The starting design is a 93-residue minibinder that lays two helices against a head-tail joining protein from Herbaspirillum.

Target sequence: MKLAEDLTTFFRDFGENAHWQPSTGGQALDVLVIFDNPDDLVLGDQLLVQNTSTIMYVTGSLPGLAEEEVLTINGVQWRVQQPPKAVEDGKLTVAQIIEA

Starting sequence: SMLKRLIQMLIEAQQMFERFLQFVKNVMDRLLRELAEAVGKDEEKAQEVIDDIKFIIKLYKRLSGLMITQIERIITRIIQVAERIMRNGGQDN

Predicted starting complex, target first:
């Protein structure tokens, strides 16, 4: 058994594509991320200002992702609000994002 | 209608949670079999499997929390809309 294969299956089944063109240039990346977007539940004019959206990804799969970088998920641009943080023994990384 | 859309969103969120639980179960079933095979025979392998089990528990806790929170948000919104309809004499605005 390989835990890496389980993680690949997990991100394939539950993840969404994030497209990232680093602001410093270089190769754009397309990476499957777990996208938690509470604003999907707001219909009409009842936007909750306290809603925080996040992505979670395999550590190292978005190398150099940092505060103020912009990703595209489902055709919408998102800006990273704070430096991404490693979780789950450093195997996964989480970043807070806001619609750009 | 708003209420019908929210109920459909709830159904879809519950189905996603069910698929996630089945994924965790399948991985854990395999890891527990591997542990049973390694214990007493290959202690380095047994420790690797234990570490994998610990990681899967952490993943399960984090993601089930996110999915439960999303389901709670949808249900809360359903209740709010239903209460508004009740105040308006059955009118779904």

On binder helix 1, F20 and F23 cover target F10 and F14, while R30 pairs with target D6. On helix 2, F55 nestles among target L3, L7, E88, K91 and L92, and K58 and R62 form salt bridges to target loop residues D89 and E88, respectively. Farther along, binder I74 meets target L41. All structures and binding changes described here are computed predictions, not laboratory measurements. Replacements are always in the binder, and each mutant is built from and compared with the best design so far, the incumbent.

With R5->F + E34->W + K58->R, predicted binding drops sharply. In the incumbent, R5 has no stable partner, E34 grazes target M1, and K58 pairs with target D89. The mutant cannot be placed reliably on the target, so its contacts cannot show which replacement is responsible.

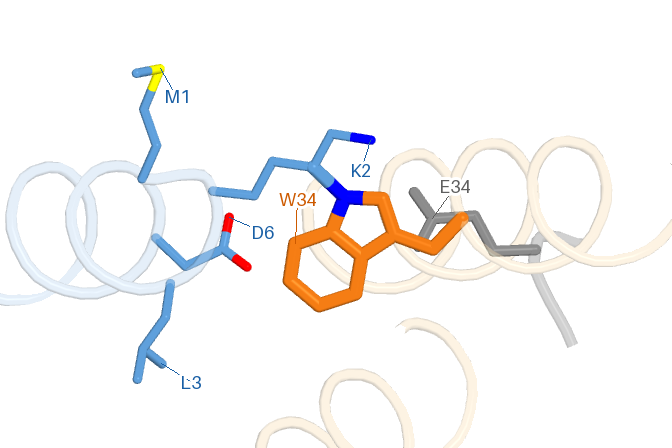
E34->W near target M1, K2, L3 and D6, with the old side chain gray, the new one orange and target residues blue. Dashes in these pictures mark polar contacts in a single prediction; only those that persist from model to model count as bonds in the text.

L6->I + K58->N + L59->W strongly disfavors modelled binding. Binder L6 originally rests against target L43, and L59 lies at the edge of target L7, M56 and L92. Asparagine removes the charge facing target D89, and tryptophan may crowd the interface, but the mutant's placement is too uncertain to confirm either explanation.

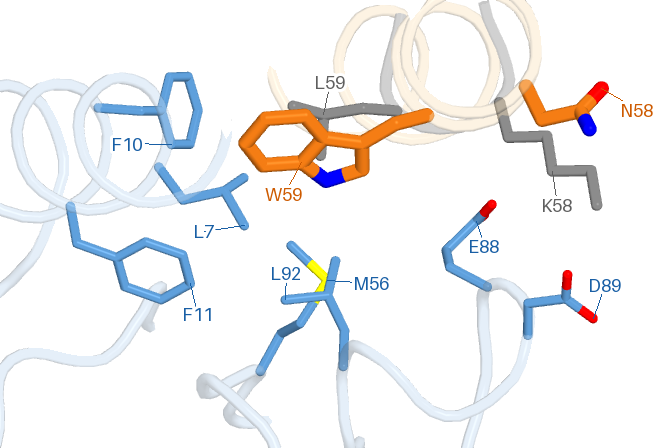
L59->W + K58->N amid target L7, F10, M56, D89 and L92.

G40->D leaves the design an about equally good binder in the prediction, and the starting design remains the incumbent. Neither glycine nor aspartate at this loop position engages the target.

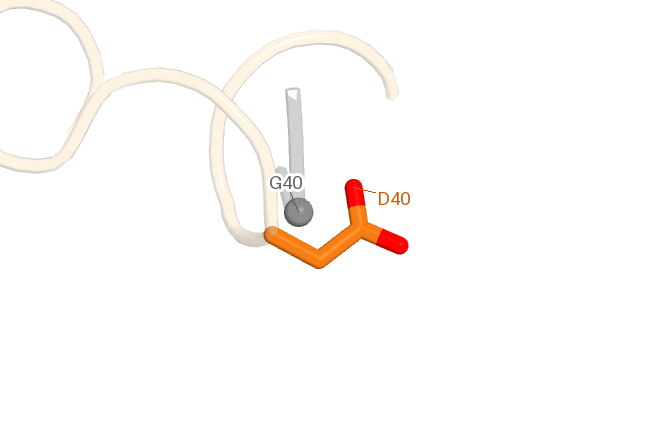
G40->D, with no target residue close enough to draw.

With M2->E, computed binding stays put, and the replacement is not kept. The methionine at the start of helix 1 touches target L43, whereas glutamate finds no partner. Binder F23 also loses target T9, and R77 its hydrogen bond to target Q46, suggesting that these contacts are dispensable here.

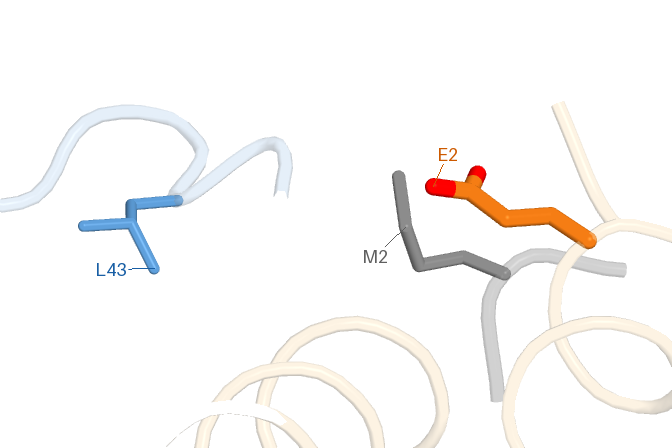
M2->E beside target L43.

M16->K, in helix 1, favors predicted binding and is carried forward. Lysine lies against target F14 as methionine did, plausibly using its hydrocarbon stem while leaving its charge exposed. Elsewhere, binder Q70 gains a hydrogen bond to target D36, so part of the benefit may be indirect.

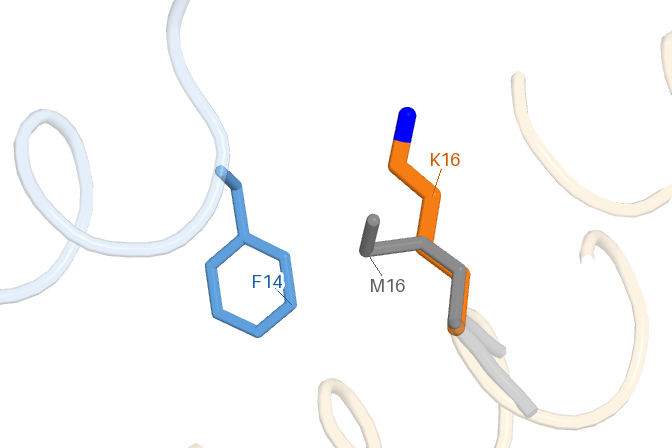
M16->K beside target F14.

F23->L + V27->L + I74->T is expected to leave a much weaker binder. F23 spans target D6, T9, F10 and F14, but leucine reaches only T9 and F10. The enlarged residue 27 adds target F10 to its D6 contact, while threonine at 74 only skims target L41. Binder R19 also leaves target F14, and the Q70 hydrogen bond disappears. Reduced nonpolar coverage is a likely cause, though the replacements cannot be separated.

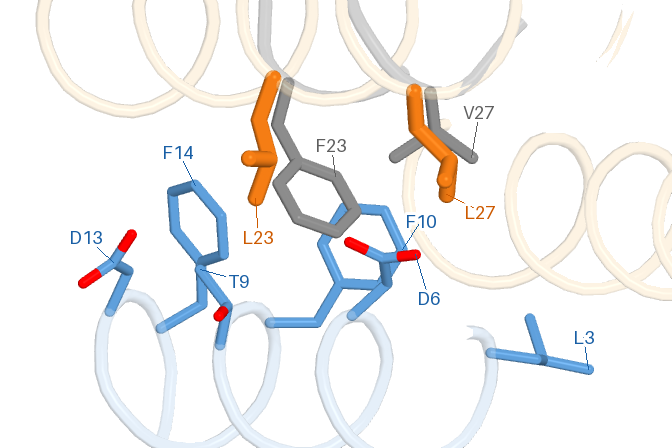
F23->L + V27->L among target D6, T9, F10 and F14.

With M2->E + V24->I + T76->I, modelled binding is essentially unchanged, and the M16->K design stays the incumbent. Positions 24 and 76 hold no lasting contact before or after. Binder residues 2 and 6 loosen from target L43, and R84 loses a salt bridge to target D45, while R77 settles against target L41 and L43, perhaps in compensation.

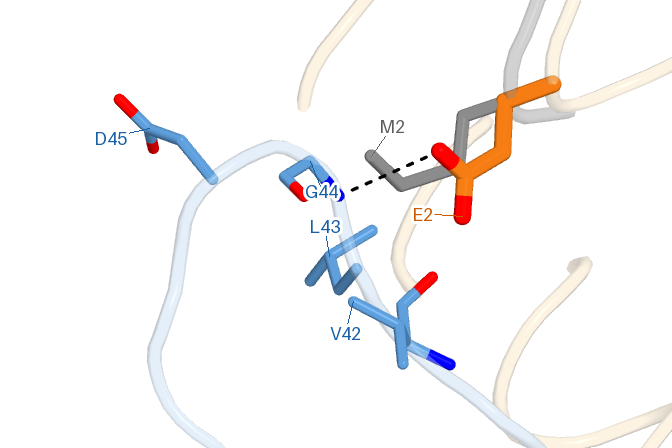
M2->E near target V42, L43, G44 and D45.

E48->R has a neutral influence on predicted binding and is not retained. Neither side chain at this helix 2 position engages the target steadily, which probably explains why reversing the charge matters so little.

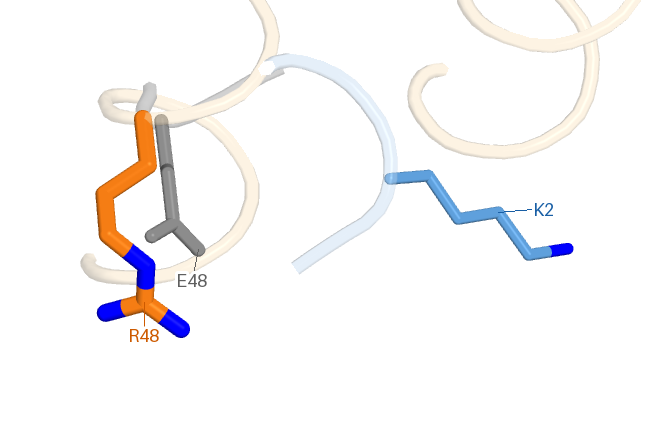
E48->R near target K2.

K45->Y + D52->S + I74->E leaves a weaker binder in the calculation. The binder shifts: residue 52 trades target L3 for M1, which binder Y45 and L31 now also touch. Glutamate at 74 gives up target L41, consistent with a carboxylate being a poor partner for leucine. Polar links to target D36 and D45 go too, so the cost cannot be assigned to one site.

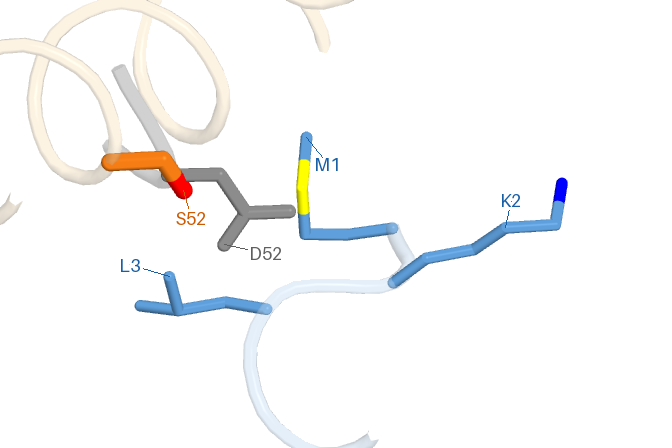
D52->S beside target M1, K2 and L3.

With E43->P, expected binding holds level, and the incumbent stands. Neither residue contacts the target. Proline often disrupts helices, but it may be tolerated here because helix 2 is just beginning.

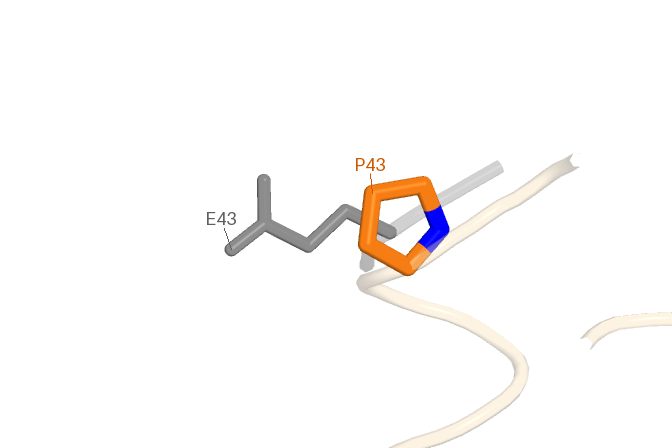
E43->P, with no target residue within drawing distance.

L63->M, on the binding face of helix 2, favors computed binding and joins the incumbent. Leucine touches target F10 and M56; methionine keeps F10 and reaches the target strand residue I34 instead. Binder L59 now meets target F10, and M67 meets target F14. The flexible, unbranched side chain may let this hydrophobic cluster fit more closely. The gain comes despite loss of the hydrogen bond from binder Q70 to target D36.

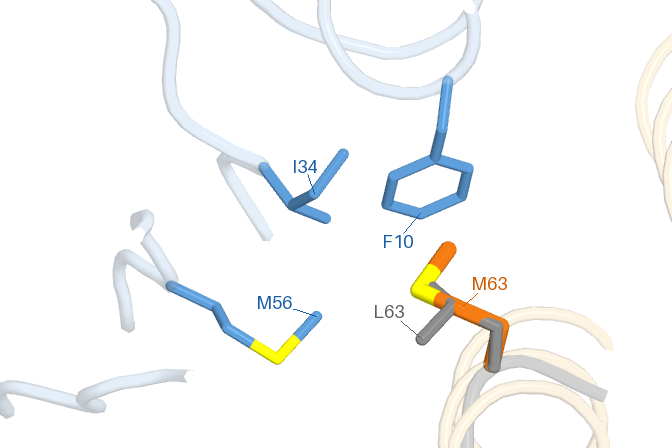
L63->M among target F10, I34 and M56.

K58->Y is predicted to make the design a weaker binder. Tyrosine lies against target V87, E88 and L92 but cannot reproduce the salt bridge to target D89. Neighbouring binder R62 also loses target V87 and its salt bridge to E88. Aromatic contact appears to be a poor substitute for charge pairing at this acidic loop.

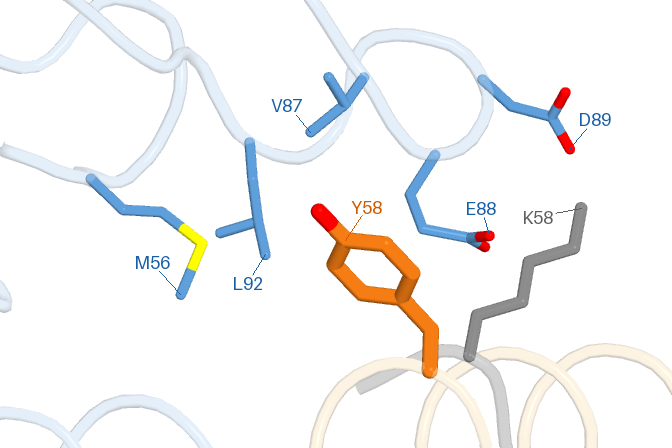
K58->Y beside target V87, E88, D89 and L92.

With I56->M + Y60->K + G65->A, predicted binding goes up, and all three helix 2 replacements are carried forward. Binder residue 56 touches target L3 before and after, positions 60 and 65 remain without stable partners, and Q70 regains its hydrogen bond to target D36. Alanine may steady the helix relative to glycine, but the contacts explain little and no single replacement can be credited.

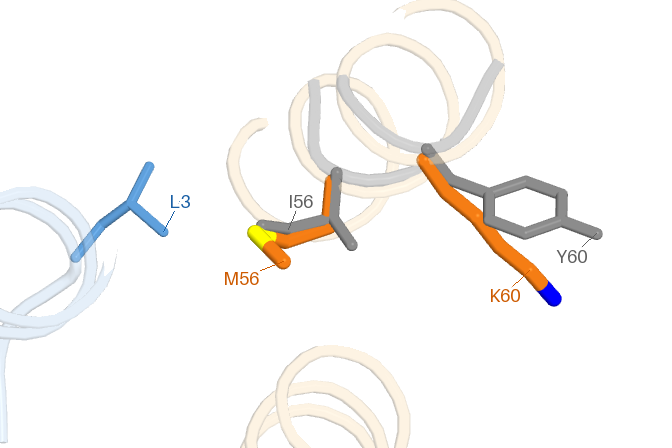
I56->M + Y60->K with target L3.

F23->R, within the binding region of helix 1, strongly disfavors modelled binding. Phenylalanine covers target D6, T9 and F10 in the incumbent; arginine retains only F10 and forms a salt bridge to target D13. Binder V24, V27 and M56 come into contact with target F10, while M63 loses it and F55 loses target E88. The new ion pair apparently cannot make up for the ring's fit against the target helix.

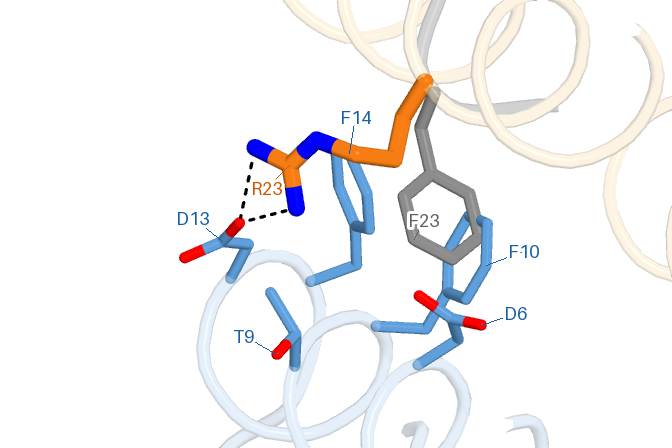
F23->R among target D6, T9, F10, D13 and F14.

R84->L leaves a comparably good binder in the prediction and is not adopted. In this incumbent the arginine, late in helix 2, only brushes target D45 and Q46, so little seems to be lost when leucine makes no contact.

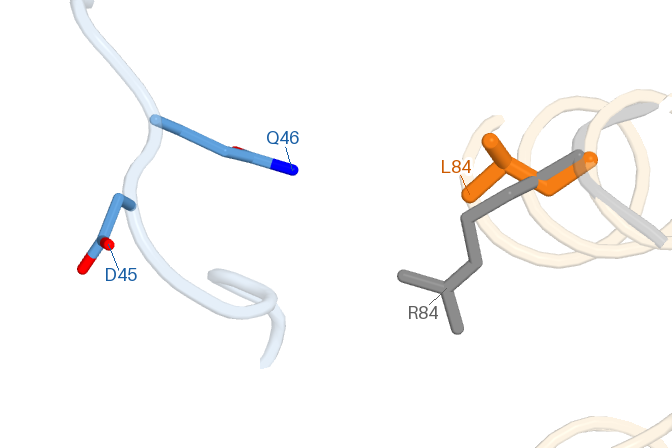
R84->L near target D45 and Q46.

With F23->P, computed binding falls steeply. Proline keeps target F10 but not D6 or T9. The contacts around target F10 rearrange as they do with arginine, and binder R19 and Q70 lose target F14 and D36, respectively. Proline may distort helix 1, but loss of the aromatic ring is the explanation common to the leucine, arginine and proline mutants.

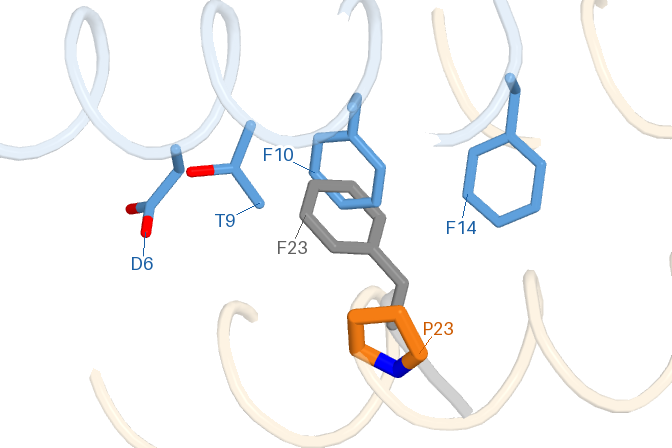
F23->P facing target D6, T9, F10 and F14.

K16->H + K58->L + I74->W is expected to disfavor binding heavily. Histidine preserves the contact with target F14, but leucine at 58 forfeits the salt bridge to target D89 and scarcely reaches E88. Tryptophan at 74 loses target L41, as does binder M9. Losses at both the acidic loop and the L41 patch plausibly add up.

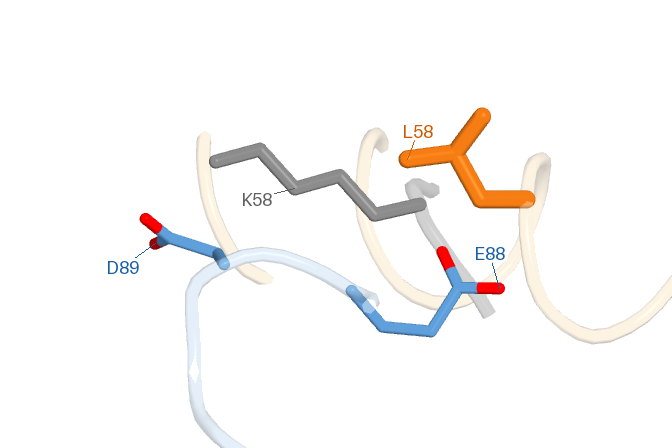
K58->L beside target E88 and D89.

K16->Y + M56->Y + R84->F leaves a far weaker binder in the prediction. Y16 stays against target F14 and adds a hydrogen bond to its backbone, Y56 extends from target L3 to D6, and F84 has no partner. Meanwhile, binder M9, R62 and M67 lose close packing with target L41, E88 and F14, respectively. The bulkier rings may gain local contacts at the expense of the wider fit.

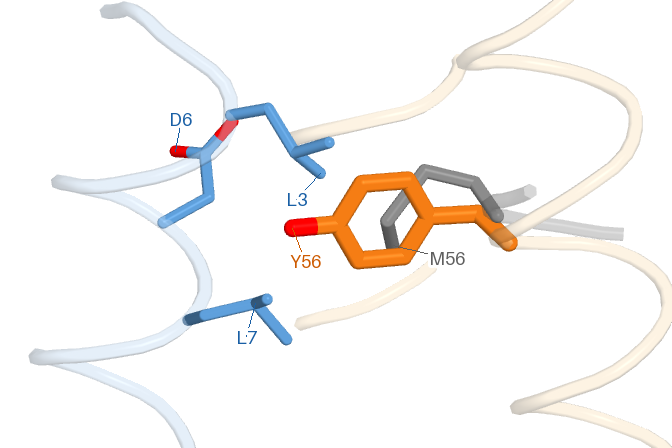
Binder M56->Y beside target L3, D6 and L7.

The best design overall carries M16->K + I56->M + Y60->K + L63->M + G65->A. It is predicted to bind far better than the starting design, and its interface is modelled with confidence.

Final sequence: SMLKRLIQMLIEAQQKFERFLQFVKNVMDRLLRELAEAVGKDEEKAQEVIDDIKFMIKLKKRMSALMITQIERIITRIIQVAERIMRNGGQDN

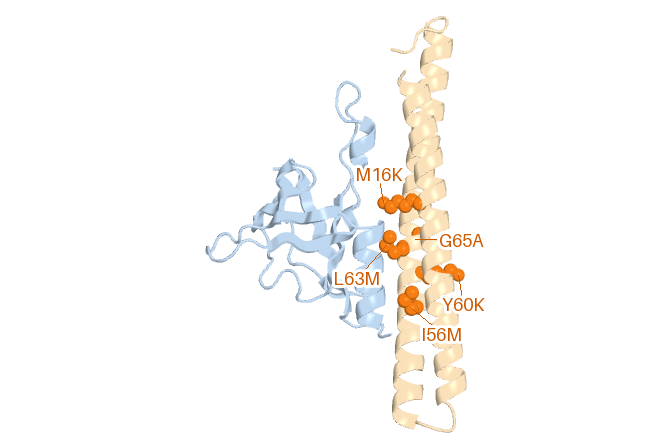
The final complex, with the target pale blue, the binder pale orange and side chains that differ from the start as orange spheres.

Against this target, the predictions favor a hydrophobic centre bordered by positive charges. Binder F20 and F23 supply aromatic rings around target F10, and position 23 has the clearest requirement, since every mutant lacking its phenylalanine fares much worse. Methionine is preferred to leucine at 63, between target F10 and I34, and lysine to methionine at 16, beside target F14. Binder F55 and M56 cover target L3, although F55 is never varied and M56 is supported only together with K60 and A65.

Around this centre, the predictions favor lysine at 58 for target D89. The modelled interface also pairs binder R30, R62 and R73 with target D6, E88 and D36, respectively, though these arginines are untested. A medium-sized nonpolar residue such as isoleucine at 74 appears to suit target L41, on evidence from combined replacements only. Binder positions 2, 40, 43, 48 and 84 tolerate the single replacements tried without predicted benefit. The changes to avoid are removing the ring at 23, giving up the charge at 58 and, more tentatively, placing polar or oversized residues at 74 or several bulky aromatics along the interface at once.